Client: My target is a TIGR02444 family protein from Phyllobacteriaceae: MDLNEQSSPADAAWAFLVDFYGRVGVSEACLVLQDEAGLDVVEMLMLVYADIALGKSLSNGEIAAMRAGMSSWRQDVVLPLRALRRTLKPAREDIADNAKEQLRAQIKKAELTAERLQVDFLARWLENATSGGPALAATLSGLIPEHSHSSTVEKALAQIIALAQAGRVAPTQRPAAP

My starting design is a 65-residue minibinder: MSELEKLKEAFFRFIMKYGLELGFDSSQELRQELLKMDEEEFEEVKEEKLKENGLEEEFEEFLKN

Folding the sequences together gives this model.
């Protein structure tokens, strides 16, 4: 990403997400939430971005609409690519491992593109979001299906919230947009 | 956190930022591999990945920031 150009909303969101995801503890917590609670990591990270970077808290209705807007993209494109990448990780007896890994590299790139397109959509969605929804903790807790709450899931959520707030550039003012 | 762990975290953050063509879930695969490595193995893998992508100087600059 070229930091010398004026970034689009999608570029700004992507930069935040990759920076946050790389912080110690974040990827581990995201994996727990994905594997234990079925969360869409990109979606959750975009809600963190909205709160921390944009000062926006979405209502439950806005979150539901946002999730519905990307549901088929996730089911039809992101998850199948991810499943294929994971299926191909072990060595095989029928295809030489070097050739298989070349194919896996292409699948990883496609999965990345699918996630970037999801971020582009959600960044556009956030342009119209309002302020005044619940605090980040309540917003993220609301993403968890009732049957998926556990001490492990709650700990992972707490880690995400703490890490987001510890690295926060304080939005002491509401977003400057008129 | 040890110096090796700090370097591994910096390298992982660099990989995420400079896009060695990894998404979020596939980068978790890489992270798990890095965590298992001893120092010698990590240095070899790091050097190879940076060289293959021509990012040695960019990583050195990243460490300064």
């Amino acid at each position: 990403m070229d930091l010398n150009e004026q970034s689009s909303p999608a570029d700004a969101a992507w930069a935040f997400l990759v920076d946050f995801y790389g912080r110690v503890g974040v990827s581990e917590a995201c994996l727990v939430l994905q594997d234990e609670a079925g969360l869409d990591v990109v979606e959750m990270l975009m809600l963190v971005y909205a709160d921390i970077a944009l000062g926006k808290s979405l209502s439950n209705g806005e979150i539901a609409a946002m999730r519905a807007g990307m549901s088929s993209w996730r089911q039809d494109v992101v998850l199948p690519l991810r499943a294929l990448r994971r299926t191909l990780k072990p060595a095989r007896e029928d295809i030489a491992d070097n050739a298989k890994e070349q194919l896996r590299a292409q699948i990883k790139k496609a999965e990345l593109t699918a996630e970037r397109l999801q971020v582009d959509f959600l960044a556009r969605w956030l342009e119209n979001a309002t302020s005044g929804g619940p605090a980040l903790a309540a917003t993220l807790s609301g993403l968890i299906p009732e049957h998926s709450h556990s001490s492990t899931v709650e700990k992972a959520l707490a880690q995400i919230i703490a890490l987001a707030q510890a690295g926060r550039v304080a939005p002491t003012q509401r977003p400057a947009a008129p | 956190m040890s110096e090796l762990e700090k370097l591994k975290e910096a390298f992982f953050r660099f990989i995420m930022k400079y896009g060695l063509e990894l998404g979020f879930d596939s980068s978790q695969e890489l992270r798990q591999e890095l965590l298992k490595m001893d120092e010698e193995e990590f240095e070899e893998v790091k050097e190879e990945k940076l060289k293959e992508n021509g990012l040695e100087e960019e990583f050195e600059e990243f460490l300064k920031n």

How does it sit?

Consultant: The structures and binding effects I describe are all computed, not measured. The binder's first helix rests Phe12 and Met16 against target Tyr21 and its neighbours. After a short loop, binder Phe24 nestles among target Trp14, Leu17, Val18, Tyr21, Val42 and Leu45. Along the second helix, binder Asp25, Glu29 and Glu33 face a basic patch that includes target Arg82, Arg85, Arg86 and Lys89.

Client: Does M16K with L22I weaken or strengthen the binder's grip?

Consultant: It is predicted to weaken it. Binder Lys16 lies against target Val18 and Tyr21 as methionine does, but brings a charge to a nonpolar surface, which may be costly. Binder Ile22 grazes target Leu112, much as leucine does. Either substitution could be responsible, so the starting design remains the parent sequence.

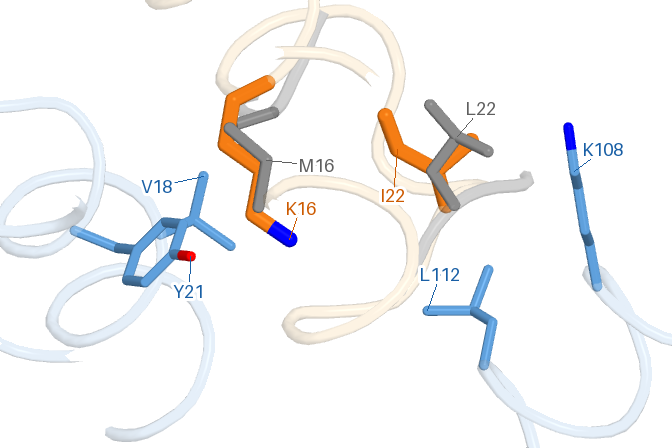
M16K and L22I are shown near target Val18, Tyr21, Lys108 and Leu112, with old side chains gray, new ones orange and target residues blue. Here and below, any dashes link polar atoms that lie close in one sampled model; the description keeps to bonds found in a majority of the models.

Client: I'm tempted to drop D25S from the panel. Would I miss a better binder?

Consultant: No, its predicted binding is about the same, so the parent sequence stands. Binder Asp25 forms salt bridges with target Arg82, Arg85 and Arg86 and a hydrogen bond with Gln34, but sits near the like charge of Glu111. Serine keeps hydrogen bonds to those arginines, while binder Glu29 picks up Arg86. The gains and losses may cancel.

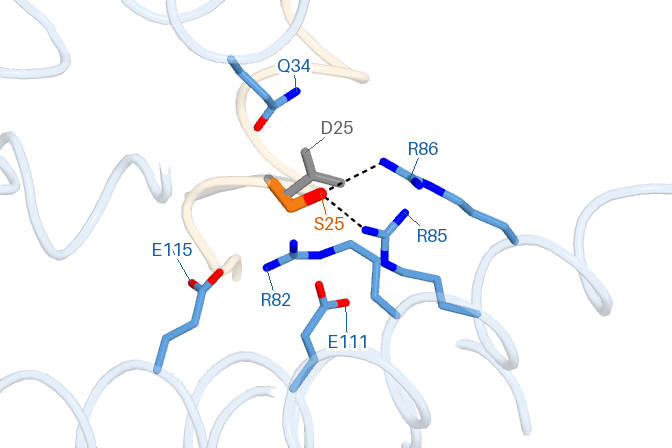
D25S is shown with target Gln34, Arg82, Arg85, Arg86 and Glu111.

Client: Can I order S27I with E29L without worrying about losing binding?

Consultant: No, predicted binding falls sharply. In the parent sequence, binder Ser27 only brushes target Tyr21, while binder Glu29 pairs with target Arg85, Arg104 and Lys108. Losing that charge may contribute, but the mutant cannot be placed reliably on the target, so I can't describe its contacts.

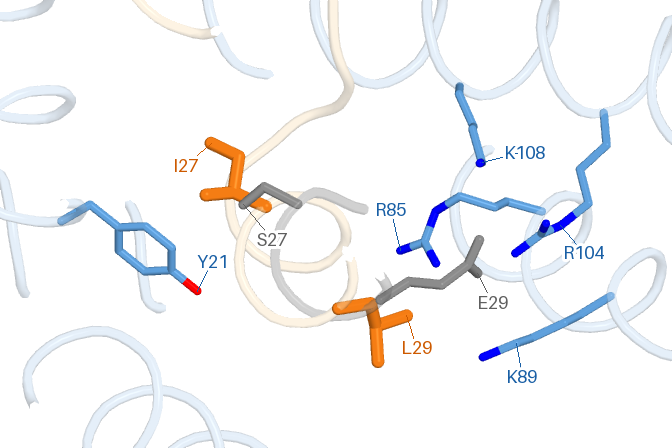
S27I and E29L are shown near target Tyr21, Arg85, Lys89, Arg104 and Lys108.

Client: Does E29L alone tighten or loosen the grip?

Consultant: It loosens it in the predictions, though less than the pair does. Binder Leu29 gives up the salt bridges and only skims target Arg85 and Arg86. A nonpolar side chain seems a poor partner for this charged patch, and the comparison suggests S27I adds harm of its own. Neither is kept.

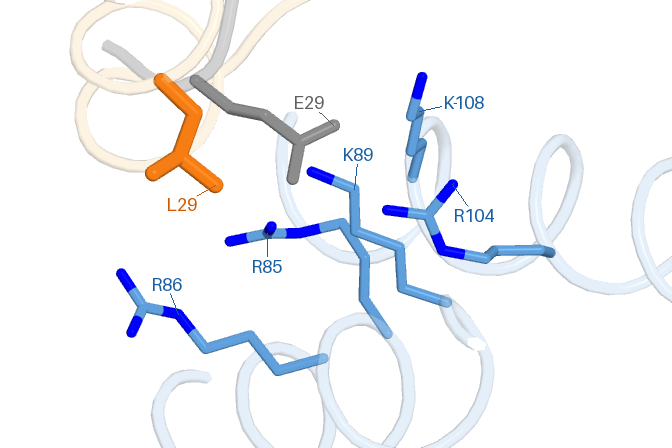
E29L is shown with target Arg85, Arg86, Lys89, Arg104 and Lys108.

Client: Would skipping L22G with G23S mean missing a better binder?

Consultant: Yes, keep it; predicted binding is far better. In the binder's loop, Gly23 hardly reaches the target, whereas Ser23 hydrogen-bonds to target Glu111 and rests against Glu115. Position 22 makes only glancing contact before and after, but glycine may let the loop settle differently. Binder Glu21 gains a salt bridge to target Lys108, and binder Glu29 trades Arg104 and Lys108 for Arg86. The credit belongs to the pair, and this mutant becomes the parent sequence.

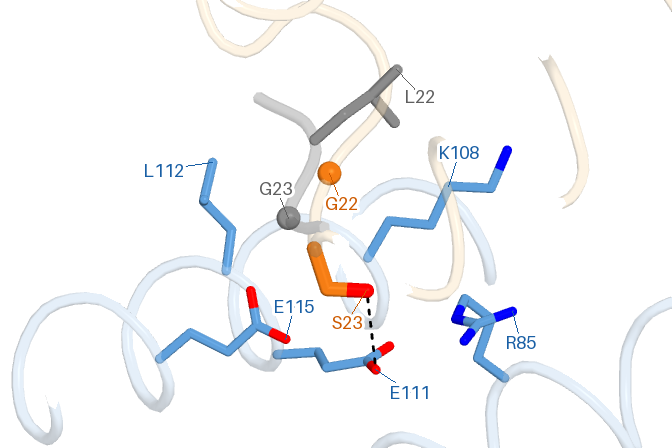
L22G and G23S are shown near target Lys108, Glu111, Leu112 and Glu115.

Client: Can I order M16L without risking binding?

Consultant: Yes, binding is expected to improve. Binder Met16 touches target Val18 and Tyr21, while Leu16 touches only Tyr21, so the contacts don't explain the gain. Perhaps leucine, being less flexible and comfortable in a helix, fits the ring at lower cost. M16L joins the parent sequence.

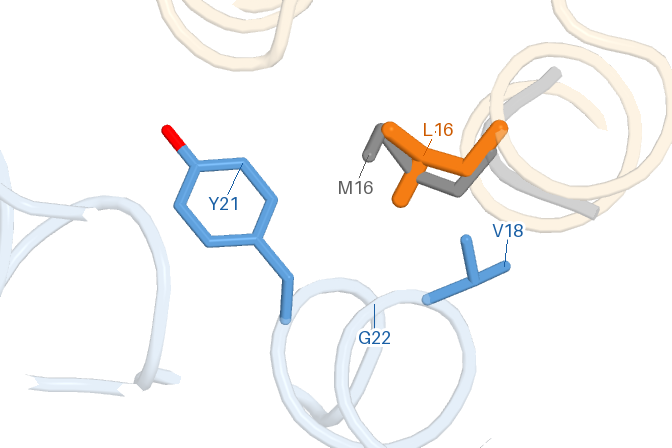
M16L is shown with target Val18, Tyr21 and Gly22.

Client: Could you advise me whether F12H with E21S weakens or strengthens the grip?

Consultant: It weakens it greatly, by prediction. Binder Phe12 covers target Tyr21, Gly22 and Ser27, but the more polar histidine makes no lasting contact. Binder Ser21 also loses the glutamate's salt bridge to target Lys108. Either loss could matter, and neither substitution is carried forward.

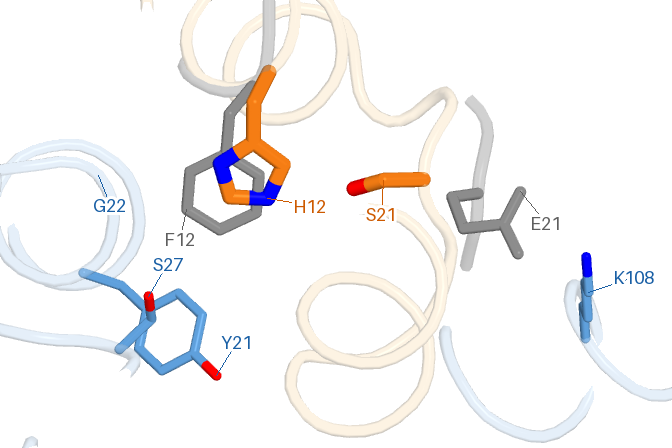
F12H and E21S are shown near target Tyr21, Gly22, Ser27 and Lys108.

Client: Suppose I drop A10N with E33K. Do I miss a better binder?

Consultant: No, drop it; modelled binding declines steeply. Binder Glu33 pairs with target Lys89, and lysine removes that bridge while bringing positive charge toward a basic surface. Binder position 10 has no steady hold on the target either way, but asparagine could destabilize its helix, so the charge reversal may not be the whole story.

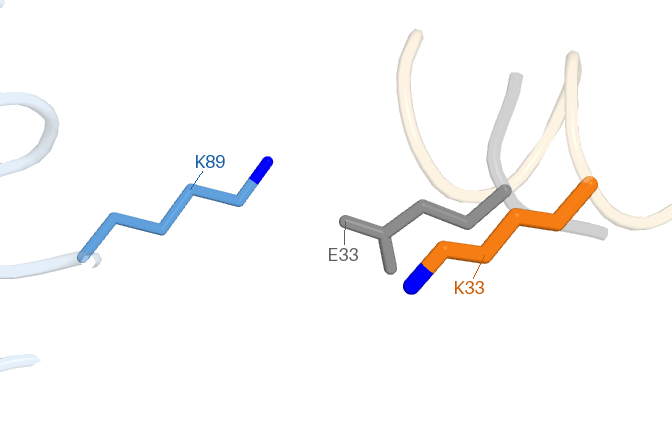
E33K is shown with target Lys89.

Client: Can I safely order D25S on the current parent sequence?

Consultant: No, here binding likely drops a long way, according to the predictions. Binder Ser25 again replaces salt bridges with hydrogen bonds to target Arg82, Arg85 and Arg86, and loses Gln34. Those local changes don't explain the different result. One possibility is that binder Glu29 already engages Arg86 and can no longer compensate. A substitution tolerated in one background needs rechecking in another, and Asp25 stays.

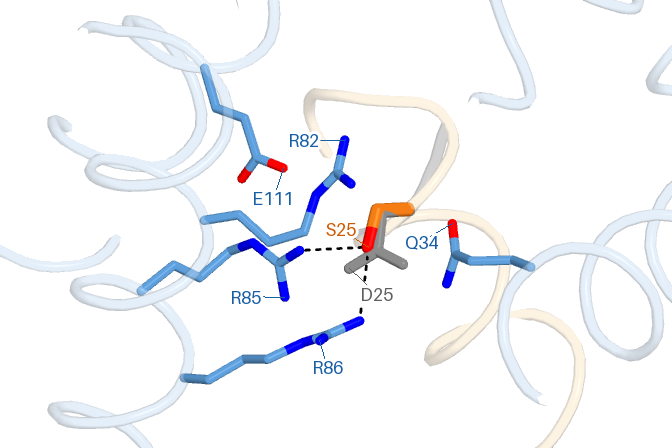
D25S is shown with target Gln34, Arg82, Arg85, Arg86 and Glu111.

Client: Does L16I strengthen or weaken the grip?

Consultant: The computed grip is weaker. Binder Ile16 keeps target Tyr21 and regains Val18, yet touching more of the target doesn't help. Isoleucine branches next to the backbone, which may suit this helical position less well. Leu16 stays.

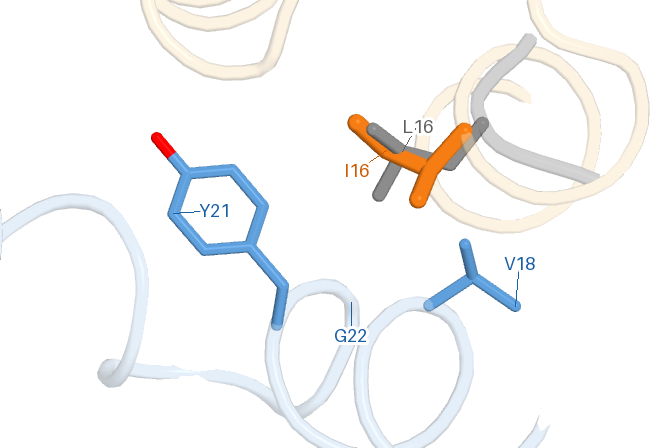
L16I is shown with target Val18, Tyr21 and Gly22.

Client: If I leave out S23K with S26R, am I missing a better binder?

Consultant: No, predicted binding is much poorer, so leave it out. In the parent sequence, binder Ser23 bonds to target Glu111 and binder Ser26 lies against target Arg85. The mutant has no dependable bound position. Long side chains might crowd this spot, and arginine might repel Arg85, but that is conjecture.

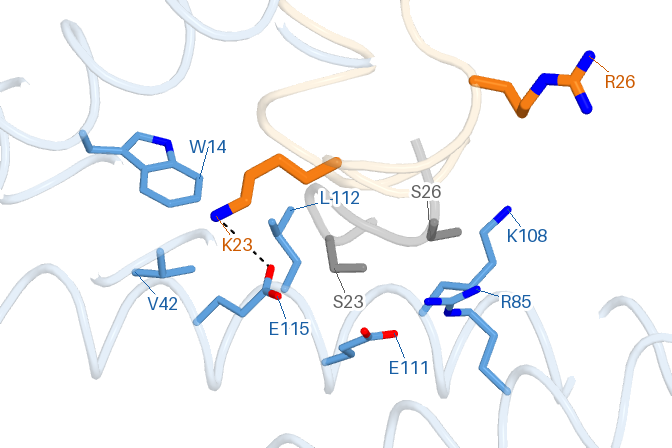
S23K and S26R are shown near target Arg85, Lys108, Glu111, Leu112 and Glu115.

Client: Can I order G22F with S23G and keep my binding?

Consultant: No, expect a large drop in predicted binding. Binder Phe22 now leans on target Lys108, but binder Gly23 loses the hydrogen bond to target Glu111, and binder Phe12 slips off target Tyr21. This restores the starting pattern of a bulky residue followed by glycine, which supports keeping Gly22 and Ser23 without separating their roles.

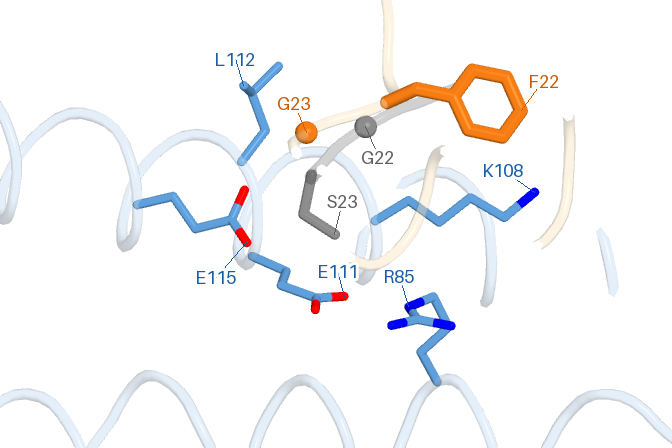
G22F and S23G are shown near target Lys108, Glu111, Leu112 and Glu115.

Client: Which way does Q28A with E44K move the grip?

Consultant: It is predicted to strengthen it. Binder Gln28 hydrogen-bonds to target Ser27 and touches Leu31. Alanine gives up that bond and tucks against target Tyr21 and Leu31, where a small nonpolar group plausibly fits well. Binder position 44, in the third helix, has no stable target contact before or after, though its charge could act indirectly. I can't split the credit, and both enter the parent sequence.

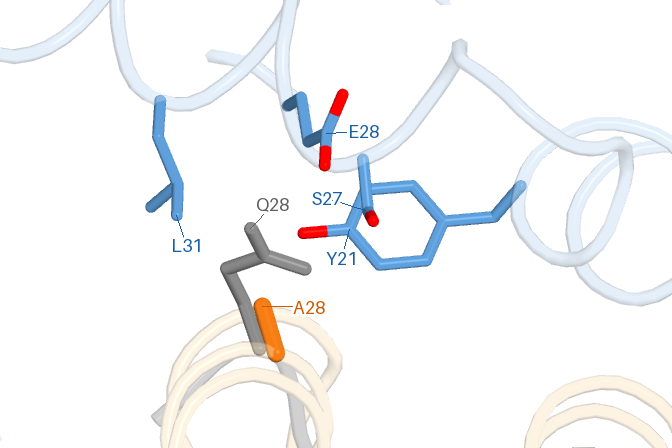
Q28A is shown with target Tyr21, Ser27, Glu28 and Leu31.

Client: I'm inclined to cut F12L with G22E. Would that cost me a better binder?

Consultant: No, cut it; computed binding is far worse. Binder Leu12, like histidine earlier, loses the contacts with target Tyr21, Gly22 and Ser27. Binder Glu22 does pair with target Lys108, but its neighbour Glu21 switches from there to Lys109, so the bridge merely changes hands. Losing either the ring or the loop glycine could explain the decline.

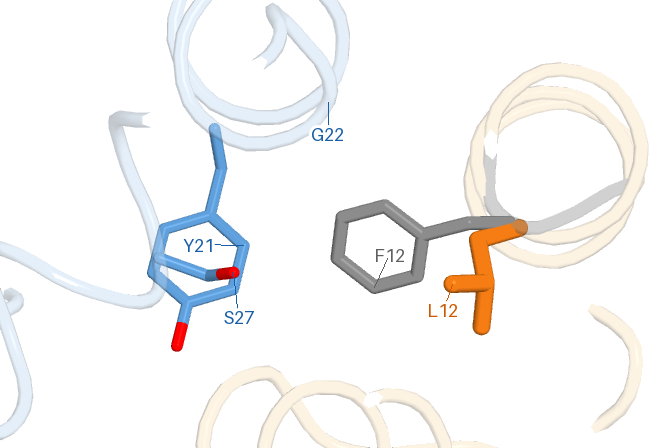
F12L is shown with target Tyr21, Gly22 and Ser27.

Client: Can I order M1S with E33Q without losing binding?

Consultant: No, the predicted binding drops. Binder Ser1 loses only methionine's faint contact with target Val24. Binder Gln33 keeps glutamate's shape without its charge, and the salt bridge to target Lys89 fades to a light touch. That seems the likelier cause, though it isn't isolated. The parent sequence is unchanged.

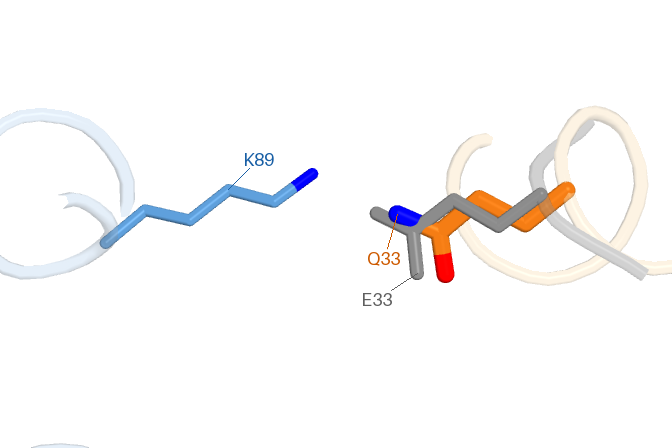
E33Q is shown with target Lys89.

Client: Which design comes out best overall?

Consultant: The one carrying M16L, L22G, G23S, Q28A and E44K. It has a confidently modelled interface and is predicted to bind far better than the start: MSELEKLKEAFFRFILKYGLEGSFDSSAELRQELLKMDEEEFEKVKEEKLKENGLEEEFEEFLKN

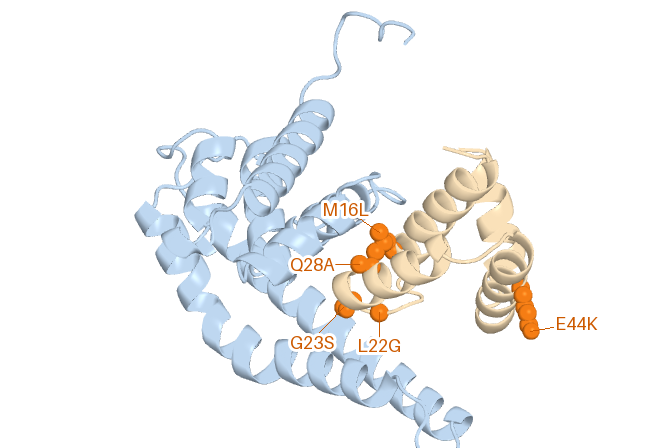
The whole final complex is shown with the target pale blue, the binder pale orange and side chains that differ from the start as orange spheres.

Client: So what does this target want from a binder?

Consultant: The predictions favor nonpolar side chains around target Tyr21: binder Phe12, Leu16 and a small Ala28. Binder Phe24 fills the neighbouring pocket, though no mutant tests it. In the binder's loop, they favor Gly22 with Ser23, whose hydroxyl meets target Glu111, and Glu21 facing target Lys108. Against the basic patch from target Arg82 to Lys89, they favor acidic binder residues at 25, 29 and 33.

They disfavor neutralizing or reversing those acids, although serine at 25 is tolerated in the starting background, and they prefer leucine to methionine or isoleucine at 16. Mutants that replace binder Phe12 or put larger side chains at binder positions 22, 23, 26 or 27 also fare poorly, but each carries a second substitution, so those cautions are less certain.